Designing a minibinder for a type VI secretion system protein

How does a small protein grip a helical surface where oily and charged side chains sit side by side? Tryptophan, leucine and alanine offer nonpolar surface to bury, but the arginines and histidine among them need polar partners or continued access to water. That is the problem posed by our target, a type VI secretion system domain-containing protein from Gammaproteobacteria.

Here is the target sequence, possibly just one domain: AQGGRARFFWQFALARLCFVAKKYELAKAQLETLDQTLQESGLHAWEPDLALGVLHLLHSCCELLPQNHVVRERKEEIYRRLCHLDLEVVLE

We start from this 66-residue minibinder: MRRFEEMSRREQRREYKREIIELAYYLKPSDEEKYYEVKREILEAEDLEELLDVQMKYSDEVQAAL

Here is the predicted structure of the unmutated complex.
Amino acid sequence: AQGGRARFFWQFALARLCFVAKKYELAKAQLETLDQTLQESGLHAWEPDLALGVLHLLHSCCELLPQNHVVRERKEEIYRRLCHLDLEVVLE
Amino acid sequence: MRRFEEMSRREQRREYKREIIELAYYLKPSDEEKYYEVKREILEAEDLEELLDVQMKYSDEVQAAL
Repeated sequence: AQGGRARFFWQFALARLCFVAKKYELAKAQLETLDQTLQESGLHAWEPDLALGVLHLLHSCCELLPQNHVVRERKEEIYRRLCHLDLEVVLE
Repeated sequence: MRRFEEMSRREQRREYKREIIELAYYLKPSDEEKYYEVKREILEAEDLEELLDVQMKYSDEVQAAL
């Protein structure tokens, strides 16, 4: 149970390293998995800054990858979620 | 405050190493030798590719301890 949060941080650190190494497809795949973990666990409600960090980096991956309809659509979905989550953080 | 991707390369390396070593500490109760091995390899890594290789090398063992 407590290992889930630490395991999340281990995986997030790997994704961030991939991003700064400019491996954007790899970083995106890892961040998509982390995003799914956040949603399934409900952790985004308790750790909004963590969710924001994941989504911001995921959005950045989408901006830096070759653009096509799939990437643009995903980028827009992520942007809407960022706006929603940022509003919840601000209103606190 | 600053997101990791907005830090300087030196700050990114320092923060990454600190975080990974702290997480690898979970190995210490069950496999102290492995913990020090991971810590040594992380501290000795000279660039991002080496750090990535080290993290991936030990990922199964560390995650099993987490």

Every structure and every shift in binding here comes from computation, with nothing measured. Each design is made from the best one so far, the incumbent, and compared with it.

We begin with R3F, which is predicted to stabilize the complex. In the binder's opening loop, arginine rests against target H56, whereas phenylalanine spreads across target L52, G53 and H56. Glycine has no side chain, so it plausibly leaves a hollow that suits a flat ring. Binder M1 also settles against the target, and binder E5 gains a hydrogen bond to H56. This becomes the incumbent.

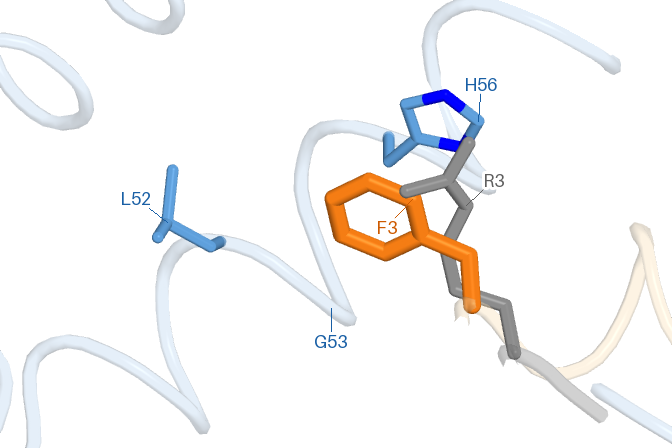
R3F is shown with the old side chain in gray, the new one in orange, and target L52, G53 and H56 in blue. Only one of the repeated predictions is pictured each time, with dashes for its possible hydrogen bonds; a bond that most other predictions lack is treated as absent in the text.

F3R+Q55F is predicted to destabilize the complex greatly. Restoring arginine gives up the ring's broader contact. In binder helix 3, Q55 donates a hydrogen bond to the backbone of target W10, and phenylalanine trades that for contact with target A13 and L17. Either loss could contribute.

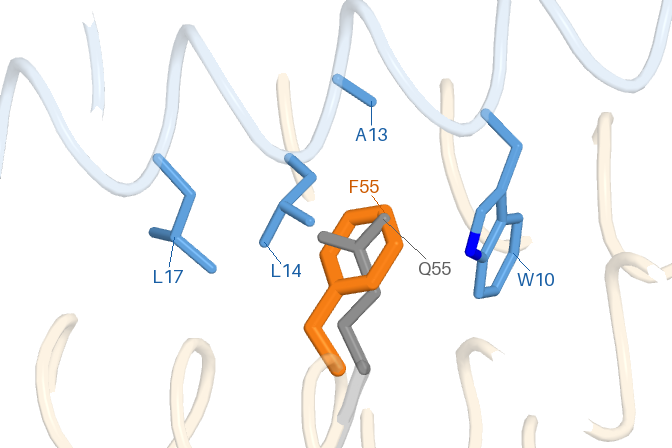
Q55F is shown beside target W10, A13, L14 and L17.

With M1R+E5L, predicted stability hardly moves. At the start of the loop, arginine only grazes the target, where methionine lay against its D49 and L52. Leucine keeps contact with target F19 but loses glutamate's hydrogen bonds to target H56 and the L57 backbone. Those bonds may be worth little more than bonds to water. The incumbent stays.

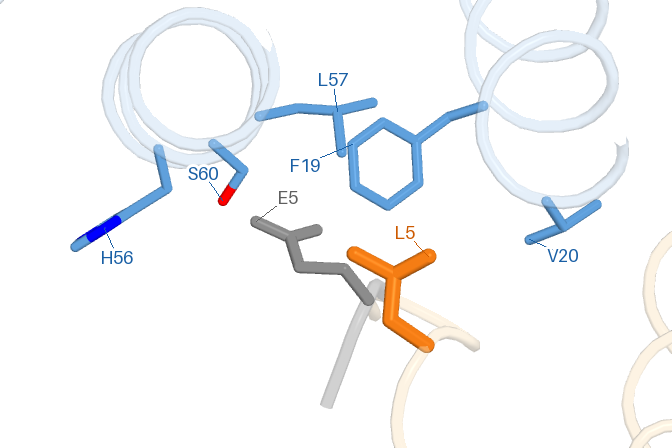
E5L appears with target F19, H56 and L57.

E5R+E19L also leaves predicted stability about level. Arginine finds a hydrogen bond to target S60 and a salt bridge to target E63. In helix 1, leucine exchanges a salt bridge with target R16 for contact with target F9. The effects may cancel or both be small, and neither edit is kept.

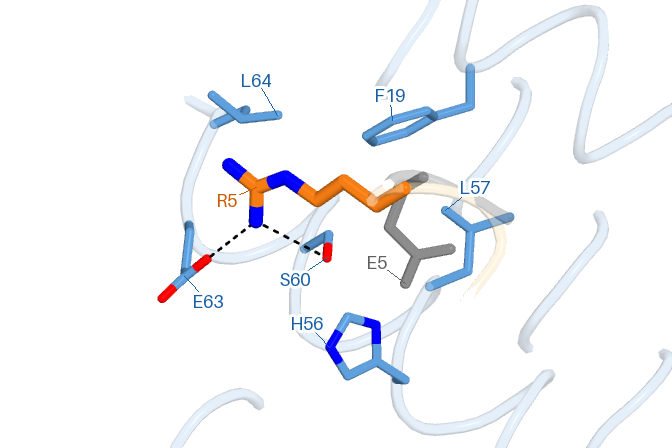
E5R appears with target F19, H56, S60 and E63.

Next comes F3Q+L66Q, predicted to destabilize the complex severely. Glutamine at position 3 finds no lasting partner, while glutamine at the binder's tail still touches target A6 and R7, as leucine did. That points toward the lost ring, though the pair cannot prove it.

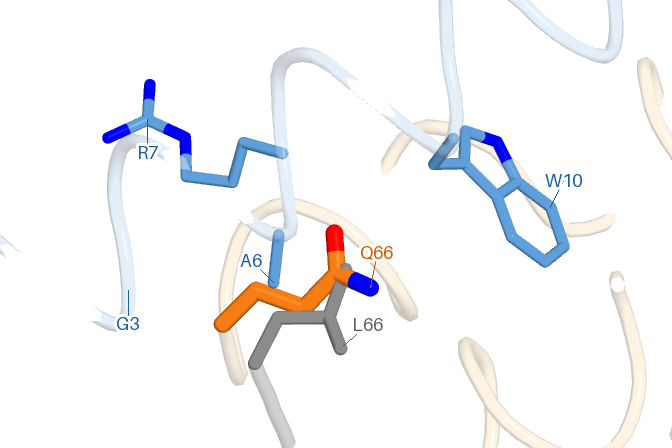
L66Q is drawn with target A6, R7 and W10.

I20T makes essentially no difference to predicted stability. The smaller, more polar threonine in helix 1 lets go of target A13 but stays against W10, so the alanine contact seems dispensable. We keep isoleucine.

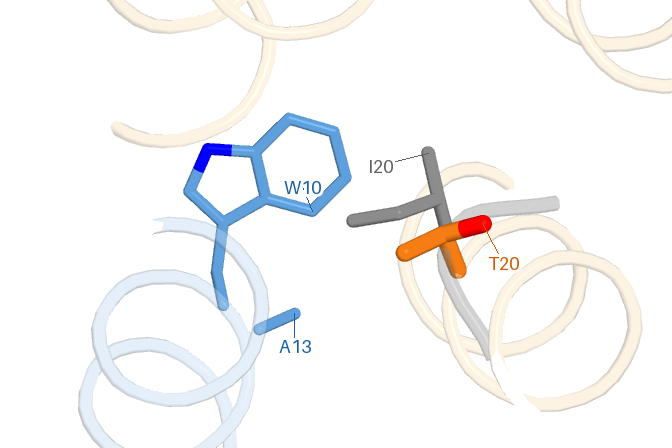
I20T is drawn with target W10 and A13.

For Q55F+Q63E, the prediction is a large destabilization. In the incumbent, these helix 3 glutamines form hydrogen bonds with target W10, R7 and Q11. The edited binder cannot be placed reliably on the target, so we have no new contacts to explain the result.

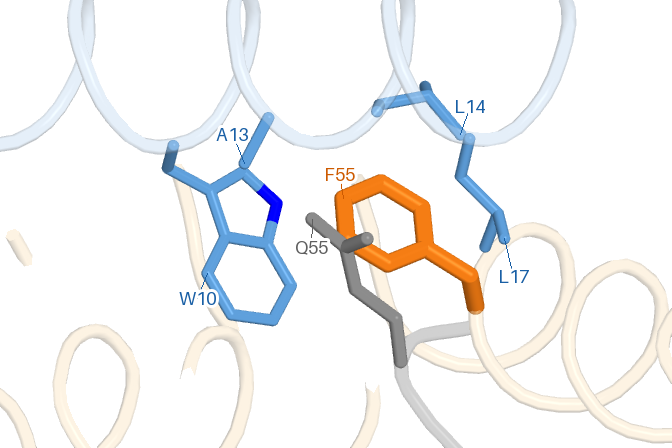
The view shows Q55F with target W10, A13, L14 and L17.

F3V+M56Q is predicted to destabilize the complex. Valine, probably too short, fails to hold the patch that phenylalanine covered, and glutamine in helix 3 only brushes target L14, where methionine made firm contact. A new salt bridge from binder E49 to target K23 apparently does not compensate.

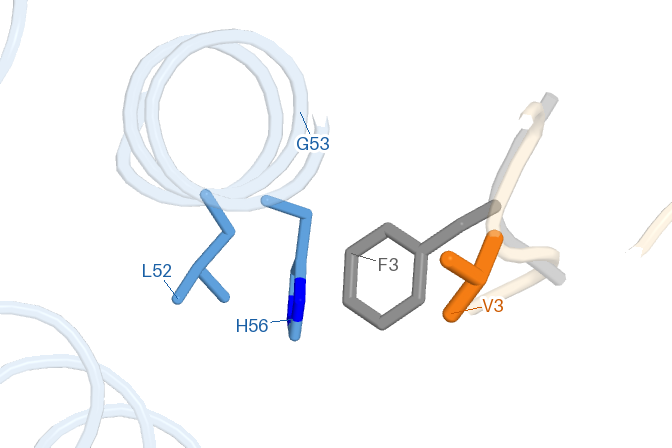
F3V is shown beside target L52, G53 and H56.

L52D+Q55F brings a steep predicted drop in stability. Aspartate replaces leucine in binder helix 3 and remains against target L17, a likely cost because a charge there sheds water without gaining a partner. Phenylalanine again forfeits the bond to the target W10 backbone.

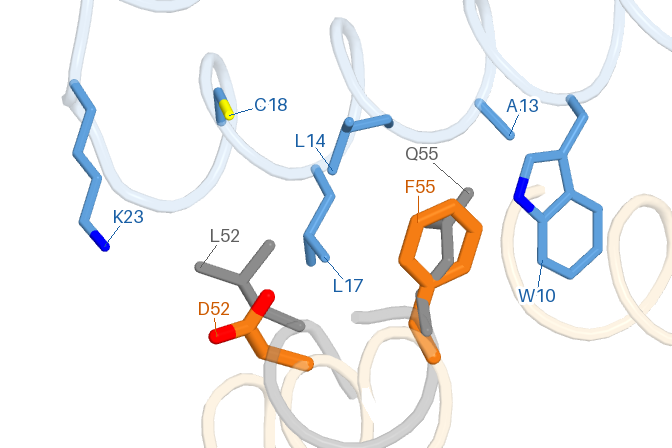
L52D+Q55F appears with target W10, L14, L17 and K23.

F3M, on its own, is predicted to destabilize the complex. Methionine keeps no steady hold on target L52, G53 or H56, and binder M1 loses its contacts too. Being hydrophobic is evidently not enough here, and the ring's rigid, flat shape may be what steadies the loop.

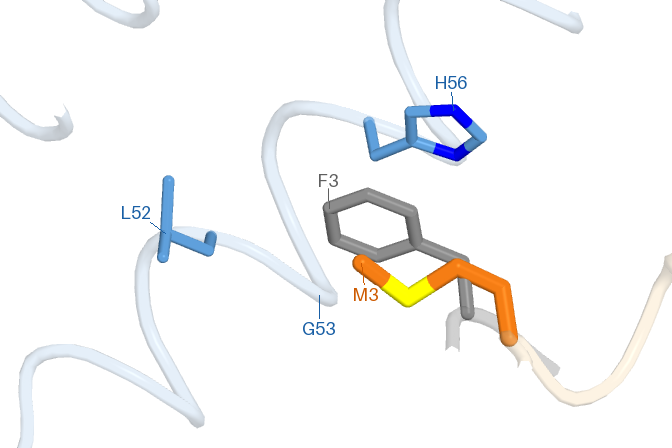
F3M appears with target L52, G53 and H56.

With F3L+I20K, the complex is predicted to be far less stable. No trustworthy bound arrangement emerges, so we can only reason from the incumbent. The pair removes the loop's ring and puts a charge where isoleucine lay against target W10 and A13.

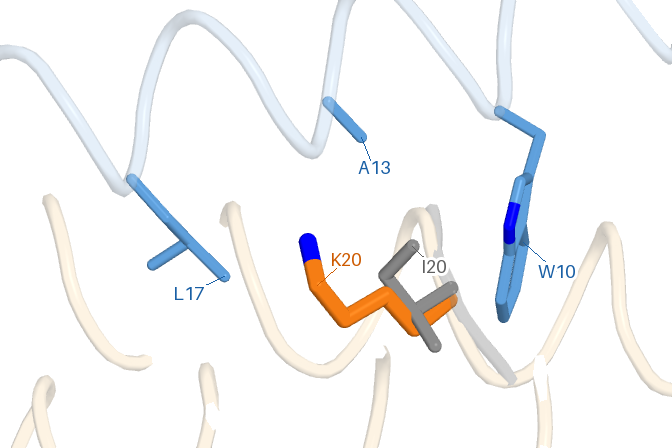
I20K is drawn with target W10, A13 and L17.

L52M+V62D is predicted to destabilize the complex sharply. In helix 3, methionine preserves leucine's contact with target L17, but aspartate abandons valine's contact with target W10. A carboxylate is a poor cover for an indole face, making it the likelier culprit, although the edits are not separated.

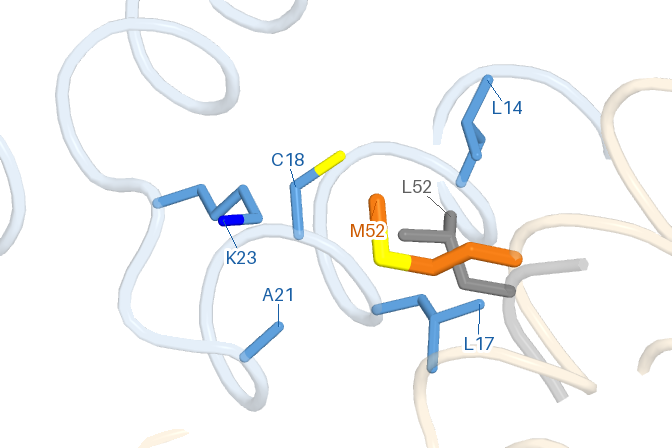
Binder edit L52M is drawn with target L14, L17 and K23.

F4Y+Q63V leaves the complex about as stable as before, by prediction. Tyrosine in the loop largely loses phenylalanine's contact with target R16 and V20. Valine lies against target R7 and W10 without the hydrogen bonds glutamine made to R7 and Q11. These interactions seem replaceable, perhaps helped by a shift of the loop toward target F12. The incumbent stands.

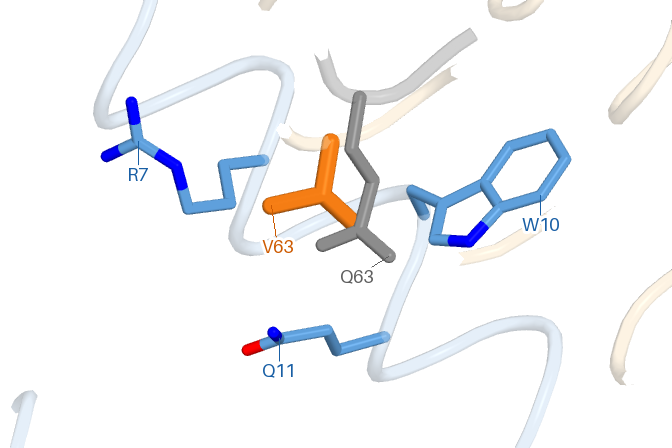
Q63V is shown beside target R7, W10 and Q11.

Q55Y alone is predicted to destabilize the complex greatly. Yet tyrosine keeps the hydrogen bond to the target W10 backbone and adds one to its side chain, so the local contacts do not explain the loss. Elsewhere, binder I20 leaves target A13 and binder E5 loses its bond to target L57, hinting that the bulky ring nudges the partners out of register.

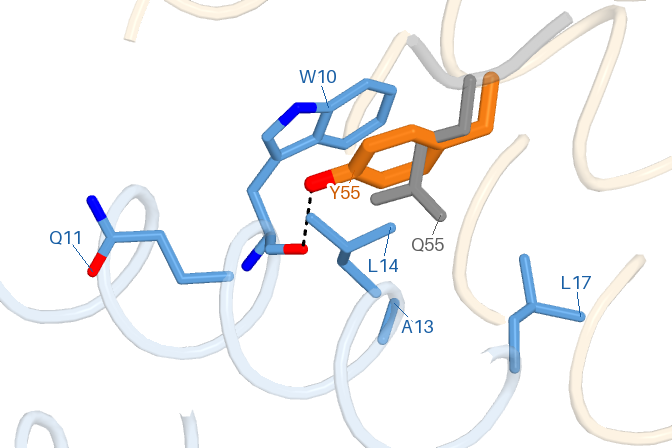
Q55Y is shown beside target W10, A13 and L14.

E15F+Q55H is predicted to stabilize the complex. In helix 1, glutamate had no steady partner, and phenylalanine now lies against target R16, as aromatic rings often do with arginine. Histidine keeps the bond to the target W10 backbone, adds one to its side chain and touches target A13. It may fit because it is both polar and smaller than tyrosine. We cannot divide the credit, and both edits enter the incumbent.

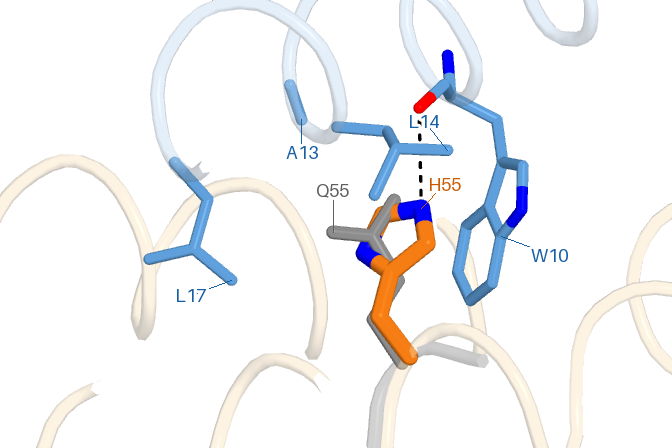
Q55H appears with target W10, A13, L14 and L17.

For Y16S+S59N, the prediction is a further stabilization. Serine in helix 1 gives up most of tyrosine's contact with target A13 and L17. Asparagine in helix 3 keeps serine's hydrogen bond to target W10 but not its packing, and binder H55 loses its bond to that side chain. The contacts do not account for the gain, though relief of crowding is possible. Both edits are carried forward.

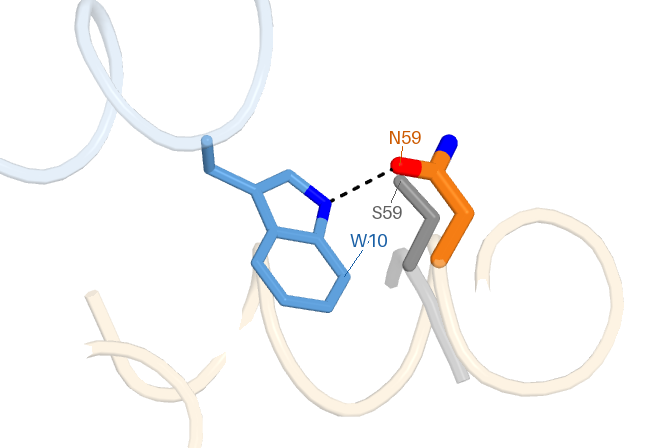
S59N appears with target W10.

Q12V is predicted to destabilize the complex strongly. Valine in helix 1 sits against target V20, which glutamine only skimmed. However, binder F3 slips off target L52 and G53, and binder E5 loses its bond to target H56. A local gain seems to be paid for in the loop.

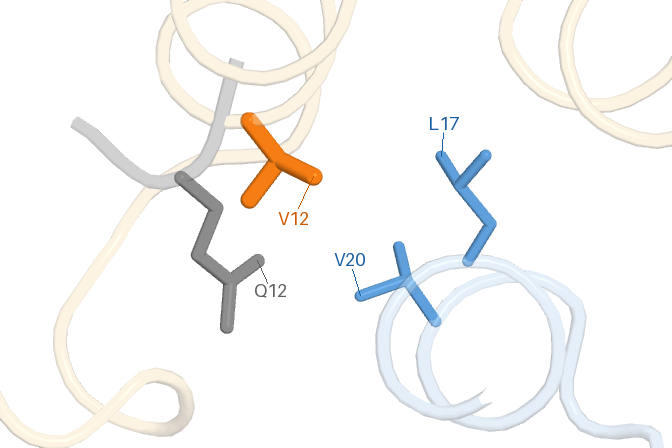
Q12V is drawn with target L17 and V20.

E5N+N59R lowers the predicted stability of the complex. Asparagine in the loop bonds to target H56 and S60, but loses glutamate's bond to the target L57 backbone. Arginine at position 59 gives up the hydrogen bond to target W10 and scarcely meets the surface, perhaps because it is too long for this spot.

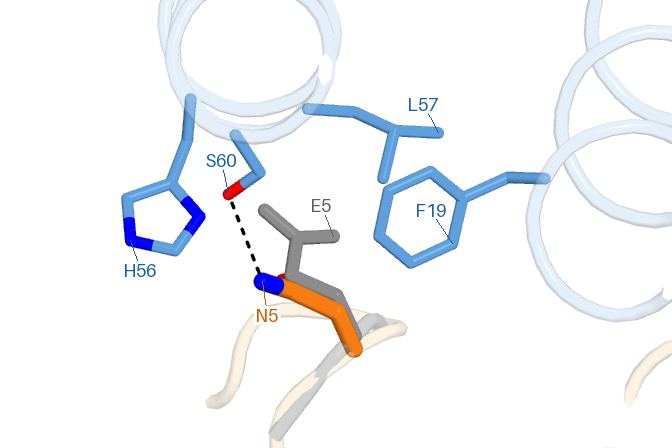
E5N is drawn with target F19, H56, L57 and S60.

The best design overall is therefore R3F+E15F+Y16S+Q55H+S59N, predicted to form a far more stable complex than the starting binder.

Its sequence is: MRFFEEMSRREQRRFSKREIIELAYYLKPSDEEKYYEVKREILEAEDLEELLDVHMKYNDEVQAAL

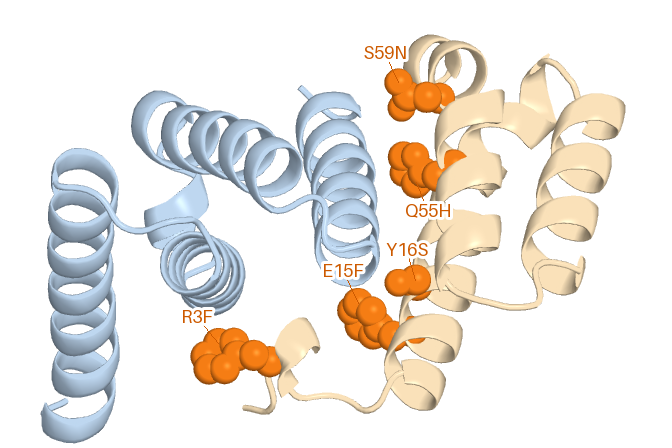
The whole final complex shows the target in pale blue and the binder in pale orange, with side chains that differ from the start as orange spheres.

So what does this target want? The predictions favor phenylalanine at binder position 3, lying over target L52, G53 and H56. They favor surrounding target W10 with nonpolar side chains at binder positions 20, 23, 62 and 66, together with modestly sized hydrogen-bonding ones: histidine or glutamine at 55, and asparagine or serine at 59. Phenylalanine at binder 15, against target R16, and serine at binder 16 belong to the favored design, though each arrives with a partner edit. Binder position 5 appears fairly tolerant.

The predictions argue against giving up the ring at binder position 3, placing a large aromatic at 55, or putting valine at 12. With less certainty, since the evidence comes from paired edits, they also disfavor charges at binder positions 20, 52 and 62, which face nonpolar target surface. An added contact seems to help only when the rest of the interface can stay seated.